The target was a type II toxin-antitoxin system VapC family toxin from Leptospira.

Target sequence, possibly a single domain of the protein: MIKTIIDTGPIVAFFDESDNYCLQVRSFLKNFKGRLFTSLAVVTEVSYLLSDNKRIQKAFIEWINNNAISILNQDNEHFTSILYFMDKYSDRPMDFADASLMTLSDVYEINNIFTLDSDFRFYKSKKGKSLKIINENMIKD

Starting nanobody (VHH), numbered sequentially along the chain: QVQLVESGGGLVQAGGSLRLSCAASGSISGAIFMGWYRQAPGKQRELVAAIIGGGITEYADSVKGRFTLSRDNAKNTVYLQMNSLKPEDTAVYYCNVGLFGDYWGQGTQVTVSS

Co-folded model of the target and the binder:
Amino acid sequence: MIKTIIDTGPIVAFFDESDNYCLQVRSFLKNFKGRLFTSLAVVTEVSYLLSDNKRIQKAFIEWINNNAISILNQDNEHFTSILYFMDKYSDRPMDFADASLMTLSDVYEINNIFTLDSDFRFYKSKKGKSLKIINENMIKD
Amino acid sequence: QVQLVESGGGLVQAGGSLRLSCAASGSISGAIFMGWYRQAPGKQRELVAAIIGGGITEYADSVKGRFTLSRDNAKNTVYLQMNSLKPEDTAVYYCNVGLFGDYWGQGTQVTVSS
Repeated sequence: MIKTIIDTGPIVAFFDESDNYCLQVRSFLKNFKGRLFTSLAVVTEVSYLLSDNKRIQKAFIEWINNNAISILNQDNEHFTSILYFMDKYSDRPMDFADASLMTLSDVYEINNIFTLDSDFRFYKSKKGKSLKIINENMIKD
Repeated sequence: QVQLVESGGGLVQAGGSLRLSCAASGSISGAIFMGWYRQAPGKQRELVAAIIGGGITEYADSVKGRFTLSRDNAKNTVYLQMNSLKPEDTAVYYCNVGLFGDYWGQGTQVTVSS
């Protein structure tokens, strides 16, 4: 069973049919046999980005309610790591949601990511390792 | 592993109605995709209707206004109500569920006579 962190971009693309990646993301996830994980920070960000269409926003929340994605716990002690990543990548910059995913990858030992953000090619864990982007062929150079 | 059993297909005159059912062997509430495809002889399988994510419904242009997709999560069942049927709707209809894997029913024949 492949454990994979999912980022904001793919989730928004999945729910927003006007997104350029919508069909590719839907096809990929339809055939995905692993388990998806994310942070509450990502859920909050997706909910905000879908807020112009309440029907789609509700569909997303119901999808979470039905356990389509597992939400990883974030504790106060994780915020030292979040600050570390945001400071290290301040020139990009790395936002809170991305830093939360890097932190949770280290804490929960989940090394795969589904993302549309090419910046994840450059991000390194505290152990100096890159996450494996399972959808690399979707990301343009 | 999820097993899907379709029912409700058959022979109907043009202008008639049929209701297809797809019963799943387990919970499908967390499914990424629940829907119906169809395949006419000599043609590629095409999407007819889908429930995507938590409840976004999409329909092929050729069936909009005539077909209605719904689900009953308590019964683990997906329904396709087909009204105003045309001979062009003649096909084998397949239930498809994406839920930690891609699952297909064996198909049910729908034949619309003129």

All structures and effects on binding described here were computed, and none has been tested by experiment.

## Candidate 1: F33D+G54V

With F33D+G54V, predicted affinity fell sharply, and the starting design remained the template. Binder Phe33, in CDR1, had packed against target Lys30, while Gly54, in CDR2, had grazed target Phe15, Ala59, Glu62 and Trp63. The candidate could not be placed reliably, so its contacts were unknown. Aspartate can pair with lysine but lacks a ring to cover its hydrocarbon stem, and valine branches right beside the backbone. Either change could have been responsible.

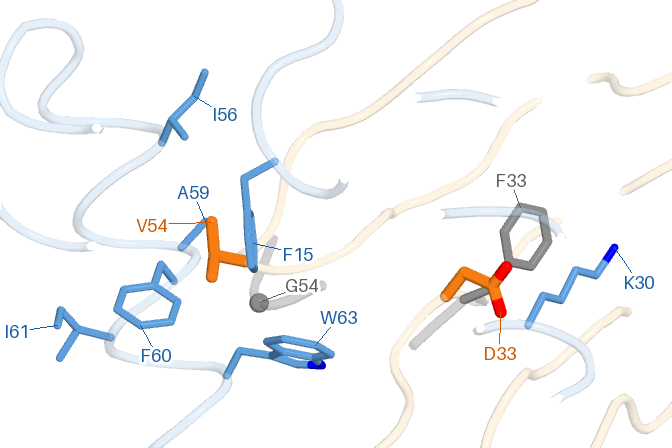
F33D+G54V laid onto the template's pose near target Phe15, Lys30, Ala59 and Trp63, with old side chains in gray, new ones in orange and target residues in blue. The close-ups each come from a single predicted structure, whose polar contacts are dashed; some don't hold up in repeat predictions, and the text doesn't count them.

## Candidate 2: G30I

G30I made the nanobody far less likely to bind, by the model, and was discarded. Gly30 of CDR1 had lain in light contact with target Trp63, Asn66 and Ala68, and no dependable pose emerged with isoleucine in its place. The loop probably ran too close to the target for a bulky side chain, or needed a backbone shape that glycine adopts more easily.

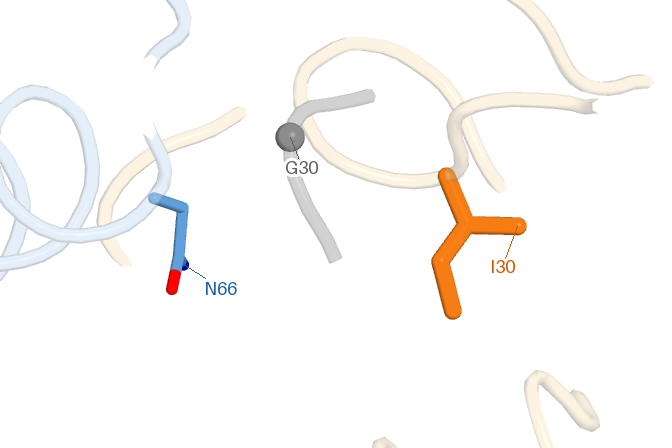
G30I overlaid on the template's pose, beside target Asn66.

## Candidate 3: F100W

F100W was predicted to be neutral, so the template kept its phenylalanine. In CDR3, Phe100 had rested on Arg35, a strand residue of the target. Tryptophan retained that contact and spread onto target Gly34, Leu36 and Ala68. The site evidently had room for a larger ring, but covering more surface brought no computed advantage.

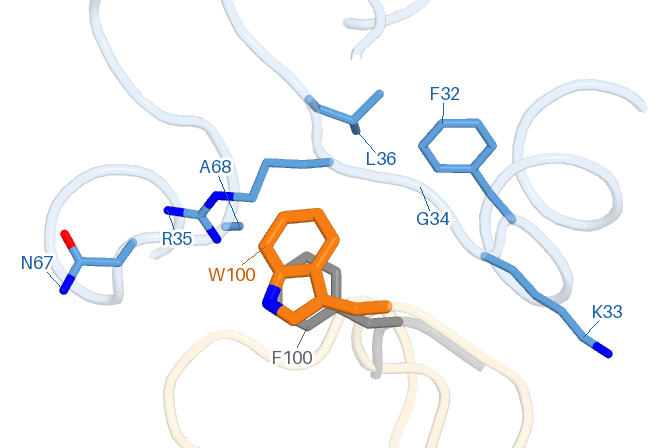
F100W with target Gly34, Arg35, Leu36 and Ala68.

## Candidate 4: G54D+F100L

Computed binding went down steeply with G54D+F100L, and neither edit was kept. The model found no convincing arrangement of the complex. Aspartate at binder position 54 would have brought a negative charge near target Glu62 and a largely nonpolar patch. Leucine at position 100 gave up the flat ring that had lain against target Arg35. Both were plausible costs, and the pair did not separate them.

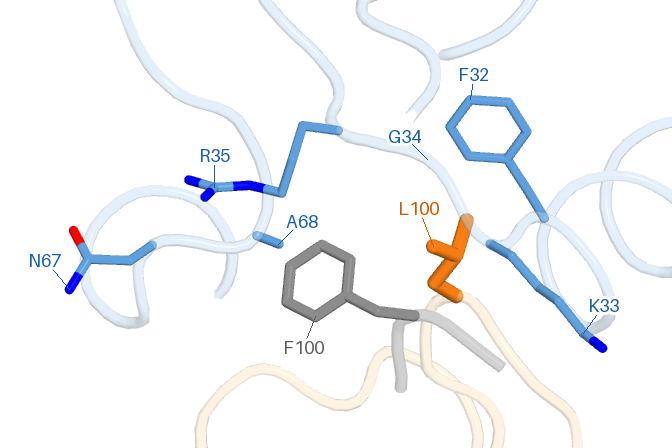
F100L superimposed on the template's pose, near target Gly34, Arg35 and Ala68.

## Candidate 5: N96T

N96T was expected to hurt binding and was dropped. Asn96, at the base of CDR3, had formed a hydrogen bond with target Lys30; with threonine, the pose became uncertain. Threonine can also accept a hydrogen bond, but its oxygen sits closer to the backbone and may have fallen short of the lysine.

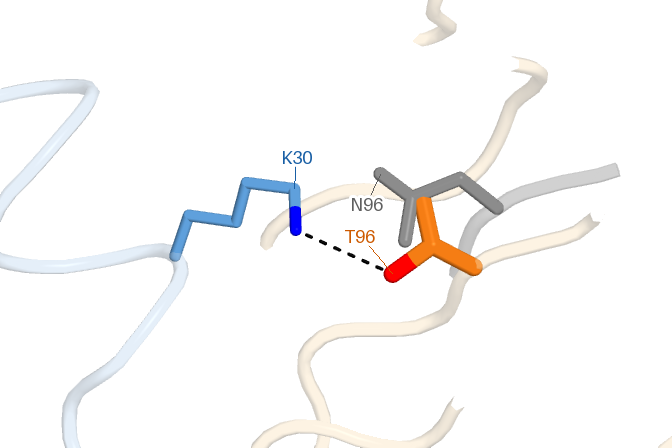
N96T beside target Lys30.

## Candidate 6: I56V+F100I

The pair I56V+F100I was predicted to be strongly deleterious, leaving the template unchanged. Binder Ile56, in CDR2, had packed against target Phe15 and Ala59, and Phe100 against target Arg35. The candidate had no trustworthy pose to compare. Valine may have been too short for the first patch, and isoleucine a poor substitute for a ring at the second. Both aliphatic replacements of Phe100 had now fared badly, though always alongside another edit.

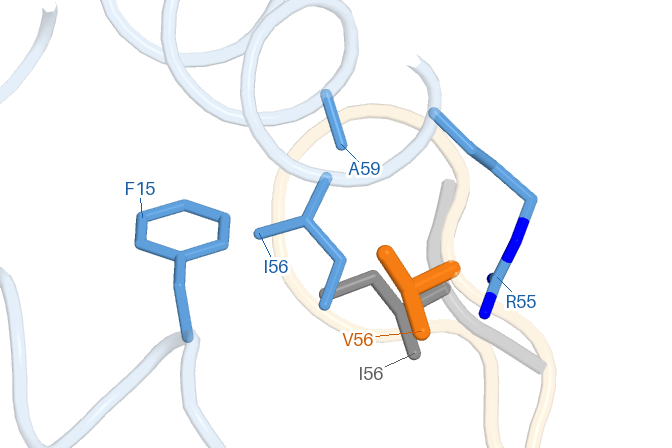
I56V with target Phe15, Arg55, Ile56 and Ala59.

## Candidate 7: G98S

Predicted affinity rose with G98S, and this candidate became the template. Gly98 of CDR3 had only brushed target Lys30. Serine packed against that residue and formed hydrogen bonds with both its backbone and its side chain. A small hydroxyl group seemed well suited to the gap, supplying a polar partner with little added bulk.

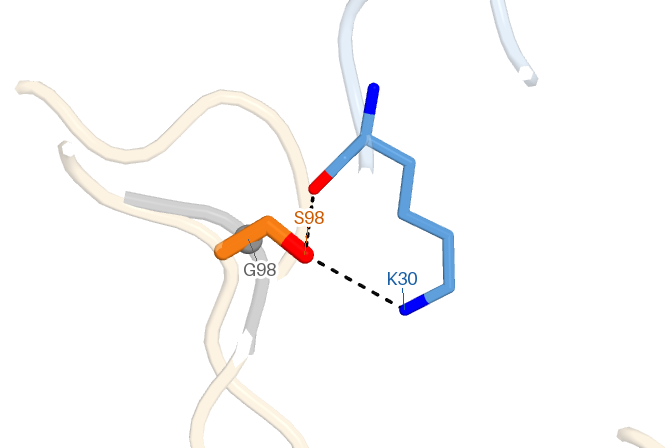
G98S next to target Lys30.

## Candidate 8: I52W

I52W was expected to help, and it joined G98S in the template. Ile52 of CDR2 had packed on target Phe14 and Arg26, and tryptophan extended this contact to Lys30. Its broad indole ring probably suited a surface made of an aromatic ring and the long stems of basic residues.

Elsewhere, the backbone of binder Ala31 gained a hydrogen bond to target Trp63. Binder Glu58 lost its salt bridge with target Arg26 but also escaped the like charge of target Glu17, so the gain may have reflected several adjustments.

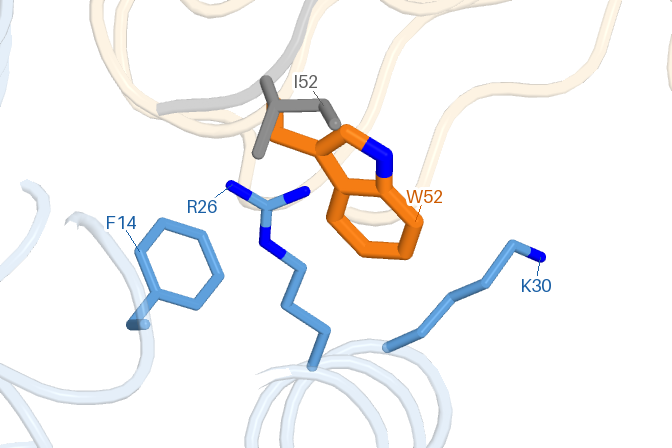
I52W against target Phe14, Arg26 and Lys30.

## Candidate 9: S29L+W52Q

By the model, S29L+W52Q was much less likely to bind than the template, and it was set aside. Ser29 of CDR1 had packed on target Asn66 and hydrogen-bonded to it through the backbone, while Trp52 had covered target Phe14, Arg26 and Lys30. The candidate's position on the target was left unresolved. Replacing the indole with a smaller, polar glutamine was the more obvious suspect, although this comparison alone could not clear the leucine.

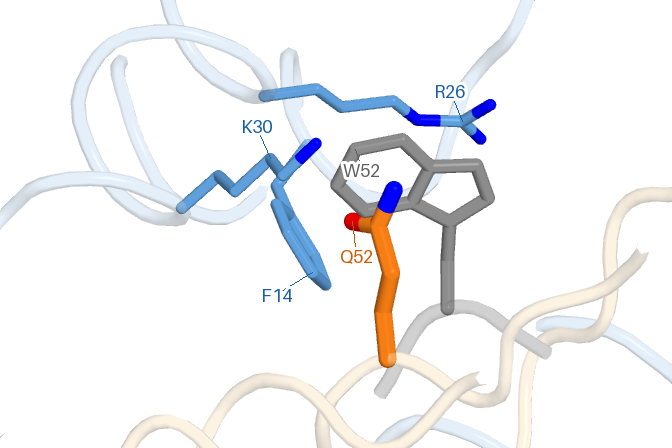
W52Q near target Phe14, Arg26 and Lys30.

## Candidate 10: I32V

Computed binding went up with I32V, which was carried forward. Ile32 of CDR1 had packed among target Phe14, Leu29 and Trp63. Valine stayed against Phe14 and Leu29 but no longer packed on Trp63, which instead gained a hydrogen bond to the backbone of binder Gly30. Removing one carbon may have let the loop settle more closely while preserving its hydrophobic anchor.

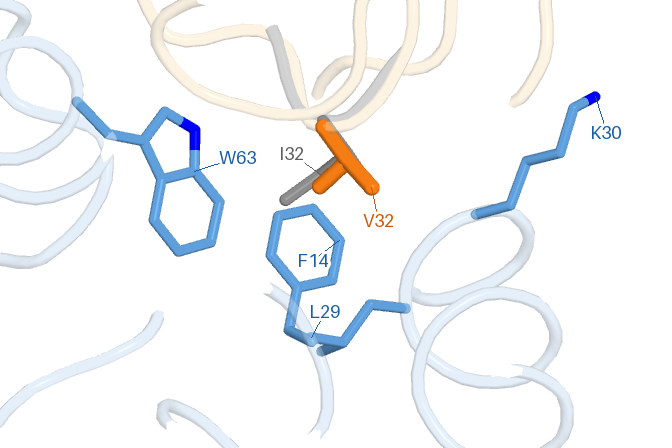
I32V among target Phe14, Leu29, Lys30 and Trp63.

## Candidate 11: G54Y+G55S

G54Y+G55S was predicted to be beneficial, and both CDR2 edits entered the template. Where Gly54 had made only glancing contact, tyrosine packed along a target helix on Ala59, Glu62, Trp63 and Asn66. Ser55, like the glycine before it, scarcely reached target Ala59. Binder Ser29 also exchanged its backbone hydrogen bond to target Asn66 for one through its side chain.

The contacts pointed to tyrosine as the main contributor, though it was never tested alone. Position 54 clearly did not require glycine, and a flat ring may have fitted the helix better than the valine or aspartate tried in earlier pairs.

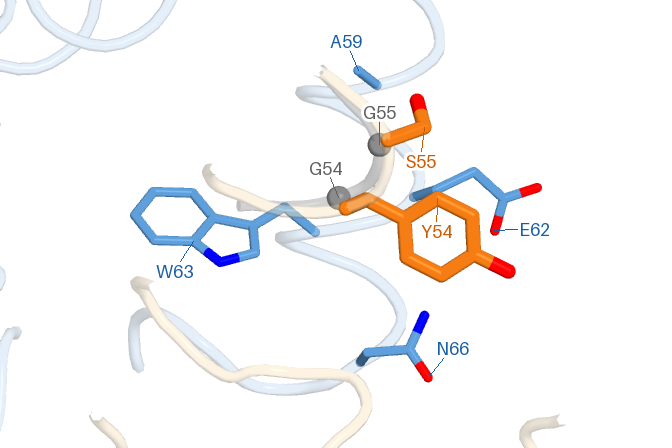
G54Y+G55S alongside target Ala59, Glu62, Trp63 and Asn66.

## Candidate 12: M34V

M34V left predicted affinity essentially unchanged and was not adopted. Neither methionine nor valine at this CDR1 position made steady contact with the target. The side chain here usually points into a nanobody's core, which apparently tolerated the smaller residue.

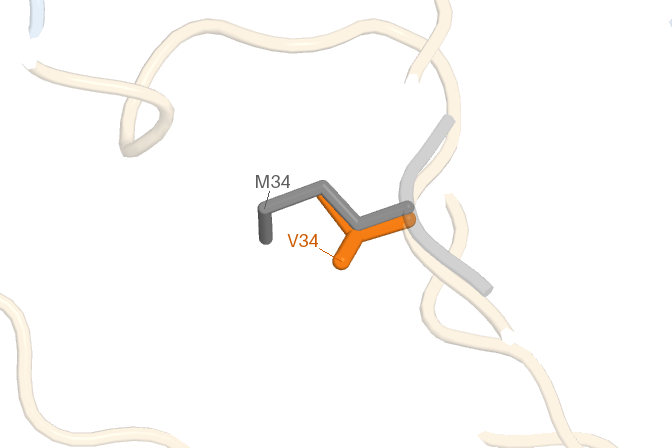
M34V, with no target residue close enough to be drawn.

## Candidate 13: F33Y

Predicted affinity fell with F33Y, so the template retained Phe33. Both rings packed on target Lys30, but in the candidate binder Tyr54 lost its packing on target Ala59. The added hydroxyl may have nudged the neighboring CDR2 loop, although the contacts at position 33 itself did not explain the decline.

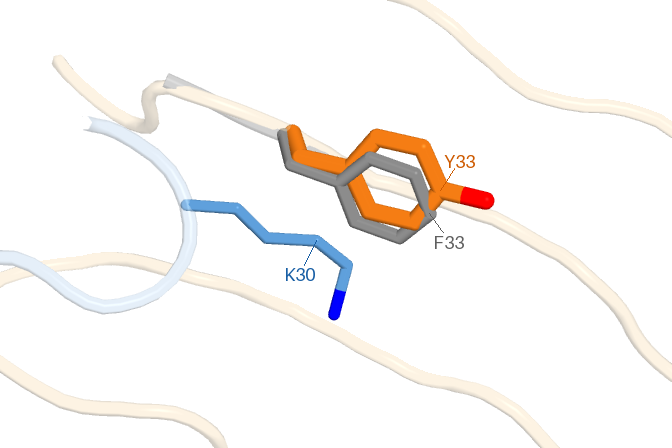
F33Y against target Lys30.

## Candidate 14: S29L+M34V

With S29L+M34V the nanobody was more likely to bind, by the model, and the pair was taken into the template. Binder Leu29 still packed on target Asn66, though without serine's hydrogen bond, and binder Tyr54 no longer packed there. Val34 again had no steady target contact.

Because M34V alone had been neutral on the same template, the gain probably came from leucine, perhaps through a larger nonpolar contact, although the edits might have cooperated. The result also strengthened the case that W52Q had caused the loss in candidate 9.

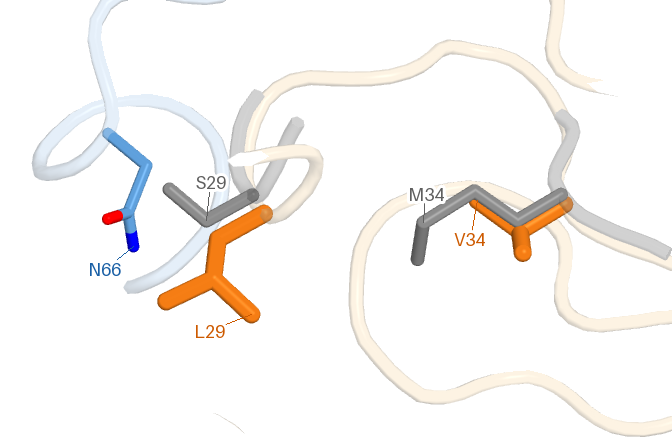
S29L+M34V, with target Asn66.

## Candidate 15: G30D+A31G

G30D+A31G was expected to hurt binding severely and was rejected. The backbones of binder Gly30 and Ala31 had both hydrogen-bonded to target Trp63, and the edited nanobody yielded no reliable pose. Aspartate may have crowded the site, as isoleucine seemed to have done, while glycine at position 31 may have loosened the loop. Their separate effects remained unknown.

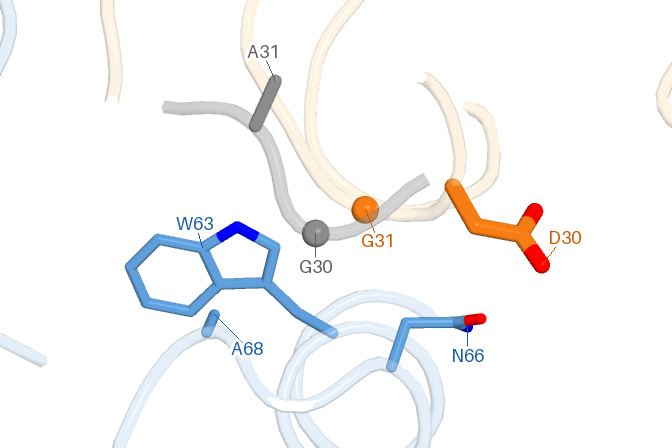
G30D+A31G placed on the template's pose, near target Trp63, Asn66 and Ala68.

## The resulting design

Candidate 14 was the best design overall, carrying S29L+I32V+M34V+I52W+G54Y+G55S+G98S. Its predicted binding was far better than that of the starting nanobody, and its interface was modeled with confidence.

Final sequence: QVQLVESGGGLVQAGGSLRLSCAASGSILGAVFVGWYRQAPGKQRELVAAIWGYSITEYADSVKGRFTLSRDNAKNTVYLQMNSLKPEDTAVYYCNVSLFGDYWGQGTQVTVSS

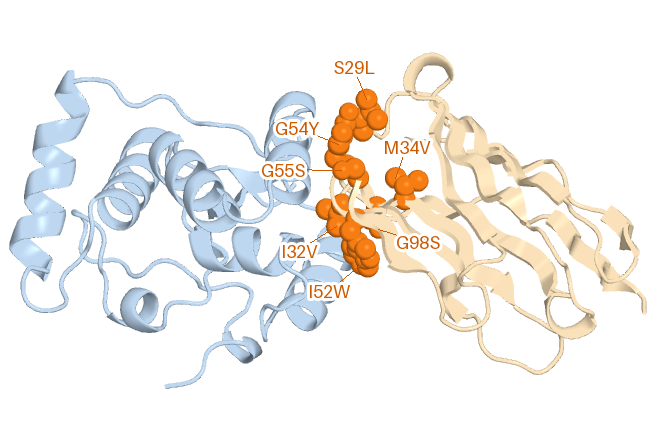
The whole final complex, with the target in pale blue, the binder in pale orange and side chains that differ from the start as orange spheres.

## What the target wanted

The predictions favored a binder that surrounded target Lys30 with both packing and polar partners. In the final model, binder Phe33, Tyr37 and Trp52 lay against it, Asn96 and Ser98 supplied hydrogen bonds, and Asp102 formed a salt bridge. Tyrosine at position 33 and threonine at 96 were each disfavored.

On the neighboring helical surface, the model preferred broad rings in CDR2: Trp52 over target Phe14 and Arg26, and probably Tyr54 along target Ala59, Glu62 and Trp63. Binder Ile56 covered target Phe15, Ile56 and Ala59. In CDR3, either phenylalanine or tryptophan served at position 100, against target Arg35.

In CDR1, the predictions favored a compact fit, with Gly30 and Ala31 presenting their backbone to target Trp63 and a small hydrophobic Val32 against target Phe14 and Leu29. Leucine appeared preferable at binder position 29, beside target Asn66, and a larger side chain was best avoided at position 30. Nonaromatic residues at 33, 52 or 100, valine or aspartate at 54, valine at 56 and glycine at 31 also warranted caution, although each was tried only as part of a pair.